The target was a DUF7124 domain-containing protein from unclassified Halobacteriales: MSVVHDSETGEMALAFSLTAVKRLANPAAAFEDARTWSRHVGIVGDDVAAIEAFVDRHGLQQDFEQGDRDRWLALAELAEASSAPRKVHVGAGPERRPFAEQAGWEYLIVDDAAAKAGWELTPPDEPADSRDRRDTGMPADEEGPLERLRRLFGG

The starting design was a 69-residue minibinder: SNPILDEIRAEAERFFAEHLTPENADEAVEEMLRRVRAQLGPEIPPEMDDSYLREFLKFVAGLQLRKLQ

Folding the sequences together gives this model.
């Protein structure tokens, strides 16, 4: 993954997951604030078209070019390429922390990141939660993990 | 003995043999198993499901191909 907008004004590369950035009440304001202390700010995820649509809808400046790369491989490539001394990935929940850490990124859930930065989260009367979880794209399947593993490797 | 780890080894051997030299394929397989053991520990995480494991293995496979191709 490459950086399309590189700024020397900050010490952080800041990468949100799409589900995390959707938790922010005002993503544009959060991005503008983050740019005052981050070298790169952007969104990574499994659905690049959905990211682009979100970026366009909210008028965000996306600093990352993920292309067809897997989210975690993209983060690992950026960790190697970026000179930013800190690399922070903001996710929606705790379960992907080990992935971010193995990609070379510190991990925060968006609740903690928002509290630290002073960003407002989506109002409590708007449940932005279960839809994203239900849309992971792997329904209760016909086969066990080992059968799916074979398909992953193309064997 | 963990049958999930045995299956991961067998599939990784098949996959990396298609993309790497025999020496590099052996290295990639061992590194994948090392990372899987570190991630899963001696017990499988309670929230482990097919998509979690597949997502992790796809990530590690990509790292090894990038490193060793």

The site had two parts. In one, binder helices 2 and 3 met the target's helical residues W72, L73, E77, E80, P98, F99, Q102 and A103, along with loop residues D46 and R96. In the other, binder helices 1 and 3 lay against the target's C-terminal segment, P145 to F153. Apart from target D46, residues numbered up to 69 below belong to the binder, and higher numbers to the target.

All structures and binding effects described here were computed predictions, not experimental findings. Each mutant was compared with the parent sequence, the best design up to that point.

The mutant with F15→Y and E55→W had greatly diminished predicted binding, and no reliable complex emerged. In the parent, F15 in helix 1 rested on target F153, while E55 in helix 3 hydrogen-bonded to W72 and formed a salt bridge with R96. A bulky, uncharged tryptophan could not supply that salt bridge, a plausible cost, though F15→Y may have contributed.

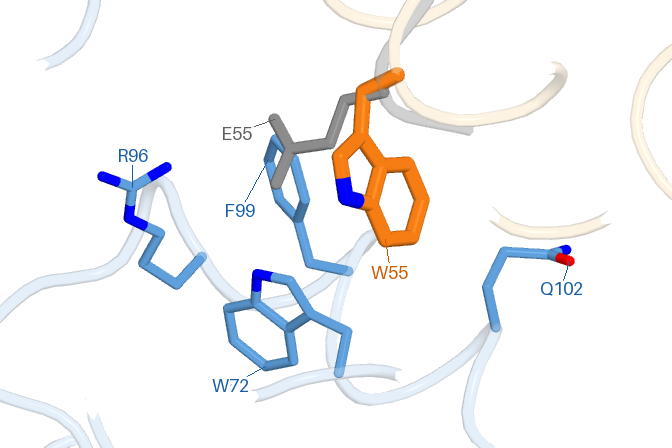
E55→W beside target W72, R96, F99 and Q102, with the old side chain gray, the new one orange and the target's residues blue. Only one of the repeated predictions is pictured each time, with dashes for its possible hydrogen bonds; the description keeps to bonds found in a majority of the models.

When the binder carried E7→R, Q39→E and R66→K, its predicted affinity fell. Position 7 lost its salt bridge to target R150, and position 39 its hydrogen bond to Q102. The shorter K66 still lay against E77 but lacked arginine's salt bridges to E77 and E80. Any of these losses could have mattered.

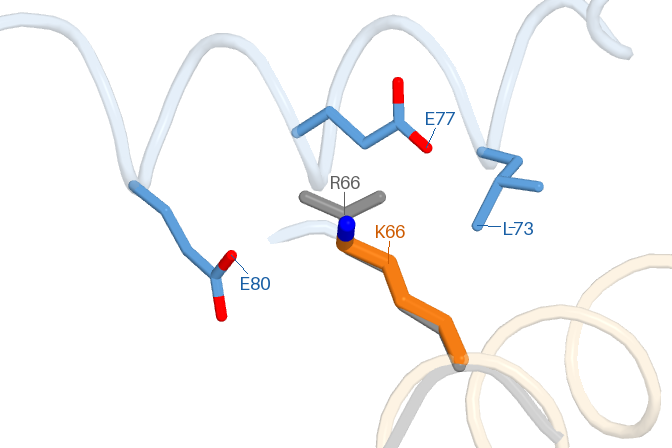
R66→K beside target L73, E77 and E80.

The pair H19→R and P42→D was predicted to enhance affinity and entered the parent sequence. Neither position, in helix 1 and a loop respectively, touched the target consistently before or after. Elsewhere, Q39 moved its hydrogen bond from Q102 to E101, and R35 settled against Q102. The effect was presumably indirect.

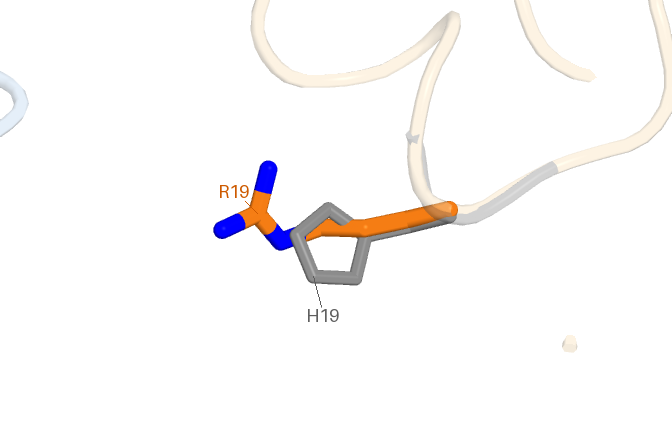
H19→R, with no target residue near enough to be drawn.

With D50→L and L53→Y in helix 3, predicted binding was greatly diminished. D50 had formed a salt bridge with target R148, whereas leucine made no lasting contact. Tyrosine at 53 only grazed L149, as leucine had. The lost charge pair or the added bulk might have been responsible.

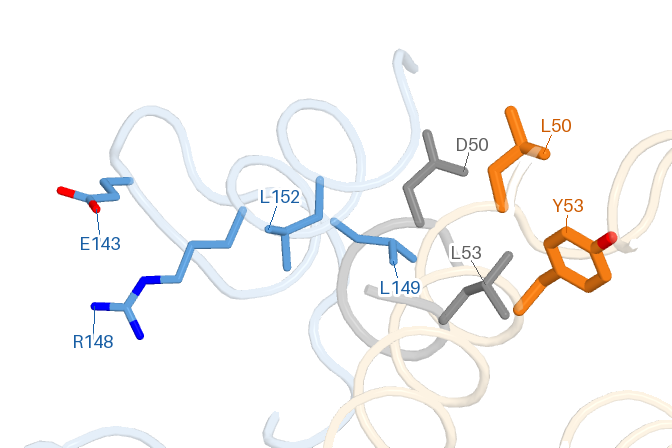
D50→L and L53→Y beside target E143, R148, L149 and L152.

Given L53→Y and L57→D, the binder's predicted affinity fell steeply, and its position on the target became uncertain. L57 had packed against target L152, a nonpolar neighbor likely to suit a carboxylate poorly. However, L53→Y was common to this mutant and the previous one, so it also remained suspect.

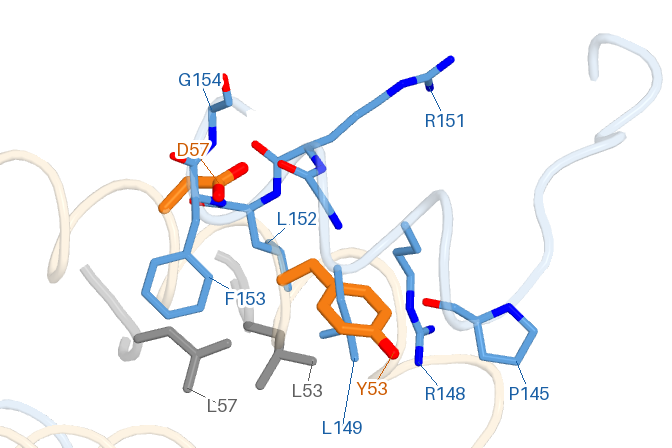
L53→Y and L57→D, overlaid on the parent's pose, near target R148, L149, L152 and F153.

The helix 1 substitutions E7→N and R14→E were predicted to be affinity-enhancing, and both were carried forward. N7 kept glutamate's contact with target L146 but not that with L149, and E14 lost arginine's glancing contact with R150. Removing a positive charge near R150 may have helped, but no new contact accounted for the gain.

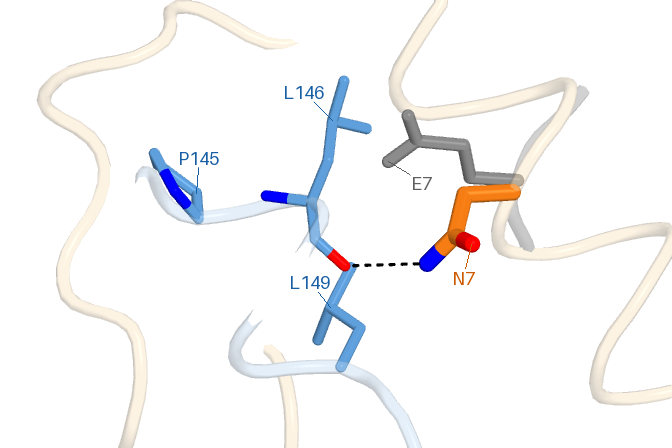
E7→N beside target P145, L146 and L149.

The mutant bearing N7→R and R66→K showed much weaker predicted binding. R7 still touched target L146 and added a hydrogen bond to the R150 backbone, while K66 packed on E77, which R66 only brushed in this parent. Elsewhere, Q39 lost its bond to E101 and F56 left P98. New contacts at the substituted positions thus did not ensure a better design.

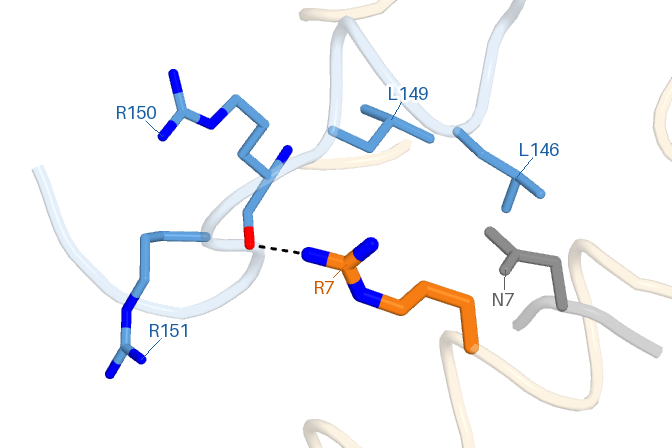
N7→R beside target L146, L149, R150 and R151.

When N7→R was combined with E11→L and K58→R, predicted affinity dropped sharply. The binder shifted, and none of the new residues held a contact. Previously N7 had touched target L146, E11 had lain on L149 and R150, and K58 had grazed F153. Arginine at 7 may have been unwelcome beside this arginine-rich segment.

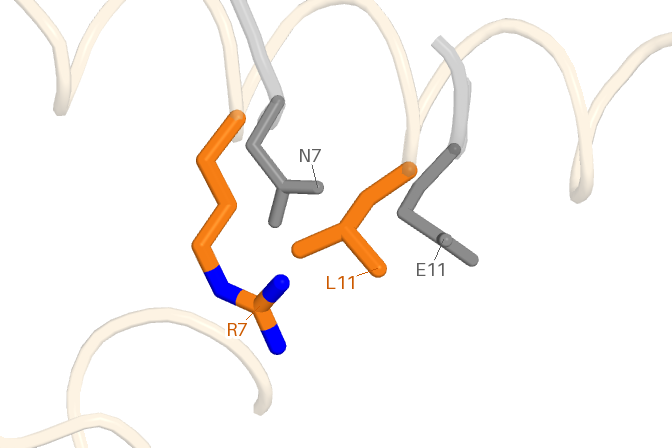
E11→L and N7→R, with the old binder overlaid on the new pose and no target residue near enough to be drawn.

The combination of F56→L and R66→S was predicted to be strongly affinity-reducing. F56 had spanned target P98, F99 and Q102, but the smaller leucine reached only F99, suggesting that this surface favored a broad ring. Serine lost R66's marginal contact with E77 and E80. The binder also moved, bringing L5 onto P98 and R9 to Q102.

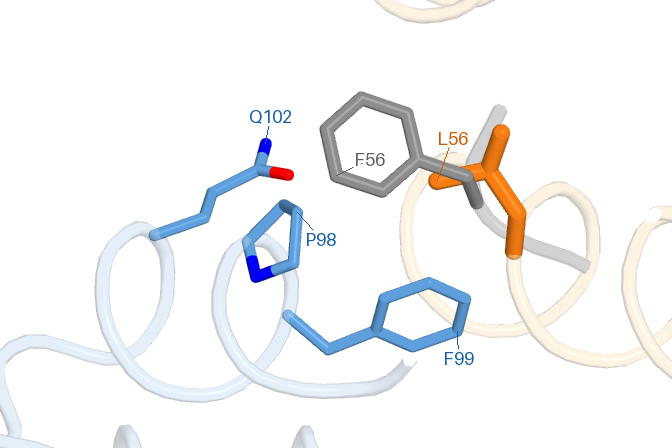
F56→L beside target P98, F99 and Q102.

With E11→K, Y52→F and R54→H, predicted binding was diminished. F52 kept tyrosine's packing on target F99 but, lacking the hydroxyl, made no hydrogen bond to the E95 backbone. H54 lost arginine's bond to the R148 backbone and its contact with L152, and K11 left L149 and R150. The binder shifted again, and the individual effects could not be separated.

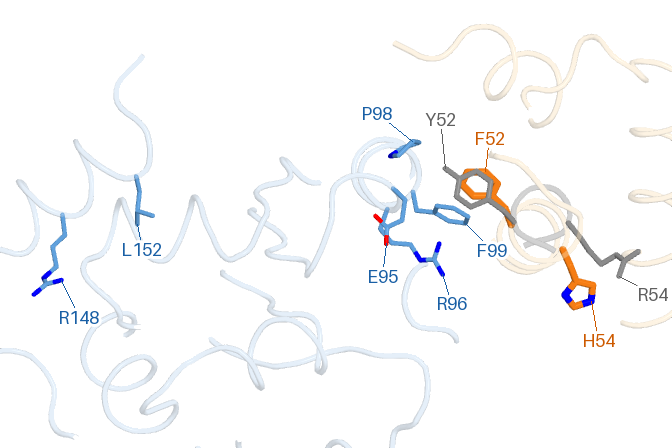
Y52→F and R54→H among target E95, R96, F99, R148 and L152.

For a binder carrying E55→W and R66→K, predicted affinity fell greatly, and no dependable binding arrangement was found. R66 had only skimmed E77 and E80, whereas E55 had bonded to W72 and R96. Both mutants with W55 had now behaved alike, suggesting that glutamate's polar bonds were worth its proximity to the like charge of target D46, although neither isolated the substitution.

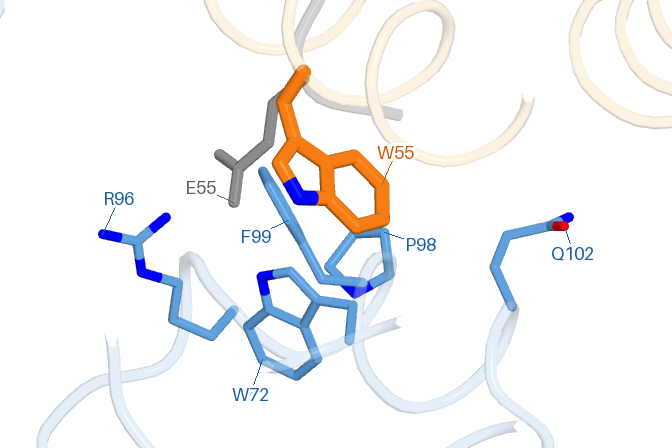
E55→W beside target W72, R96, P98, F99 and Q102.

The pair L57→K and R66→F was predicted to reduce affinity severely, and the complex could not be modelled with confidence. Lysine put a charge where leucine had met target L152, and phenylalanine removed the positive charge near E77 and E80. With either charge at 57 appearing in a poor mutant, leucine seemed better suited there.

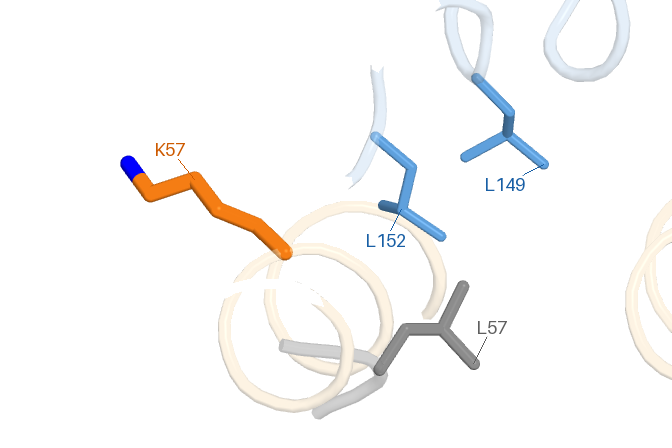
L57→K, overlaid on the parent's pose, near target L149 and L152.

The mutant with only N7→R and E11→L had greatly diminished predicted binding. As in the version that included K58→R, the binder shifted, positions 7 and 11 left the target, and F15 and D50 parted from F153 and R148. K58→R was therefore not needed for that decline.

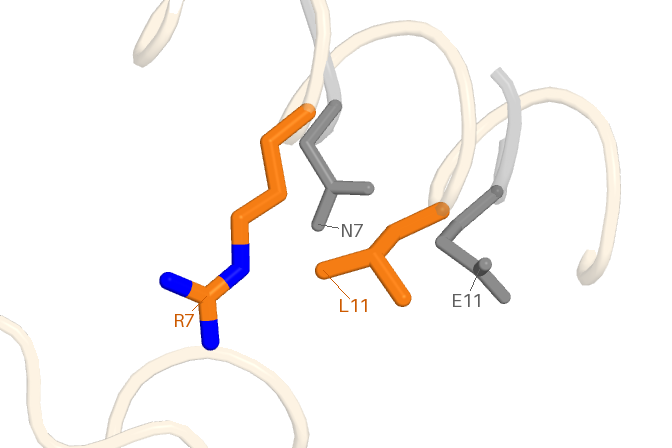
E11→L and N7→R, with the old binder overlaid on the new pose and no target residue within drawing range.

When the binder carried A12→V, Q39→K and F59→I, its predicted affinity fell steeply, leaving no trustworthy pose. A12 had only grazed target F153, and Q39 had contacted P98, E101 and Q102. F59 had nestled among W72, L73, F99, Q102 and A103. A smaller, branched isoleucine probably filled that largely nonpolar space poorly, though the other substitutions could have shared the cost.

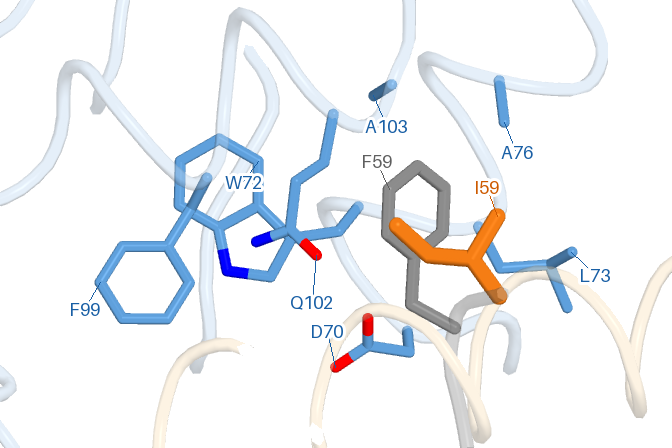
F59→I among target W72, L73, A76, F99, Q102 and A103.

Together, N7→D and L57→W were predicted to be strongly affinity-reducing. The binder moved, position 7 lost target L146, and position 57 lost L152. Tryptophan was hydrophobic but much larger than leucine, so size may have mattered at 57 as well as polarity.

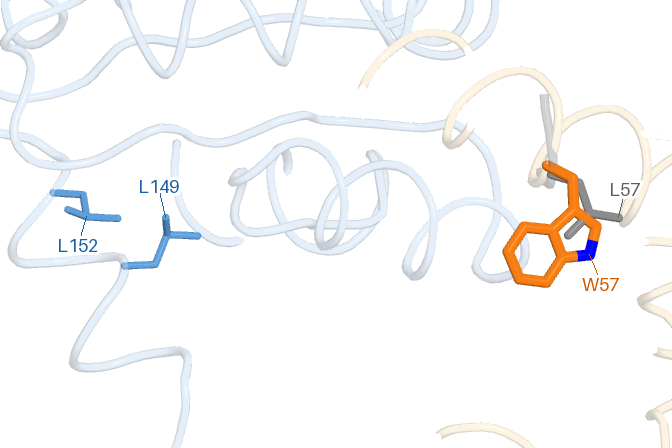
L57→W beside target L149 and L152.

With I4→M, E11→L and Q39→E, predicted binding was enhanced, and the mutant became the parent sequence. All three positions lost their contacts: 4 with target L146, 11 with L149 and R150, and 39 with P98, E101 and Q102. Instead the binder shifted, placing N2 on P98 and L5 on P98 and F99. This arrangement may have supplied the gain, although similar L5 contacts had appeared in poorer mutants. E11→L and Q39→E had also occurred in poorer mutants, so their effects apparently depended on the accompanying substitutions.

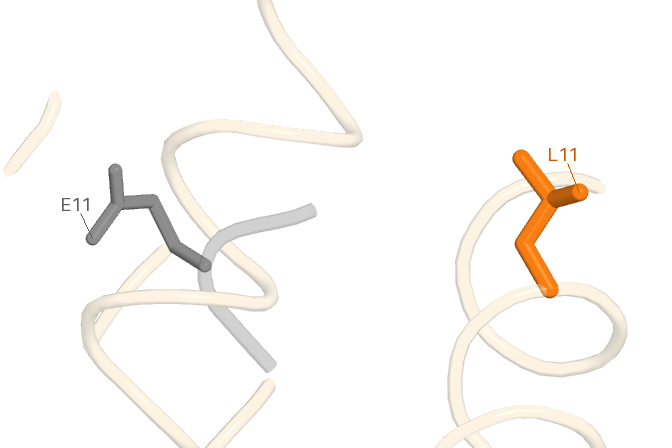
E11→L, with the old binder overlaid on the new pose and no target residue near enough to be drawn.

This last mutant was the best design overall, with far better predicted binding than the start and a confidently modelled interface. It carried I4→M, E7→N, E11→L, R14→E, H19→R, Q39→E and P42→D.

Its sequence was: SNPMLDNIRALAEEFFAERLTPENADEAVEEMLRRVRAELGDEIPPEMDDSYLREFLKFVAGLQLRKLQ

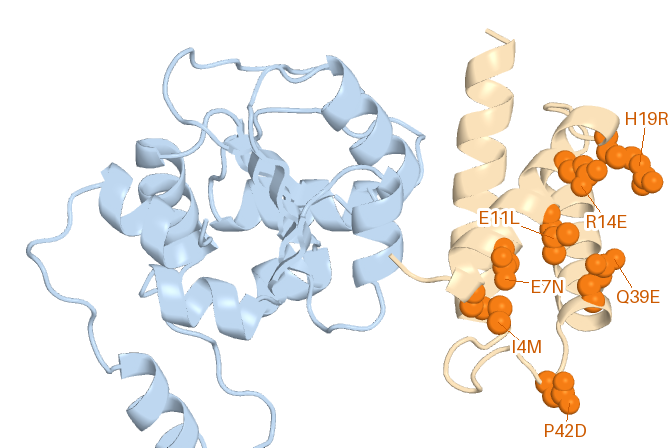
The final complex, with the target pale blue, the binder pale orange and the side chains that differ from the start as orange spheres.

The predictions favored a binder centered on the target's W72, L73 and E95 to A103 surface, with no steady hold on the C-terminal segment in the final model. Helix 3 carried the core through residues retained from the start. These were aromatic rings at F56 and F59 to cover F99, Q102 and the W72 patch, a tyrosine at 52 to bond to the E95 backbone, a glutamate at 55 for W72 and R96, and an arginine at 66 for E77 and E80. The binder's N-terminal end completed the interface, with N2 on P98, nonpolar L5 on P98 and F99, polar D6 and R9 bonding to Q102, and the S1 backbone bonding to E101.

The predictions disfavored mutants with tryptophan at 55, smaller aliphatic residues at 56 or 59, charge or extra bulk at 57, tyrosine at 53, arginine at 7, or any of the tested replacements for R66. Because substitutions always came in groups, these preferences remained inferences rather than separate effects of single residues.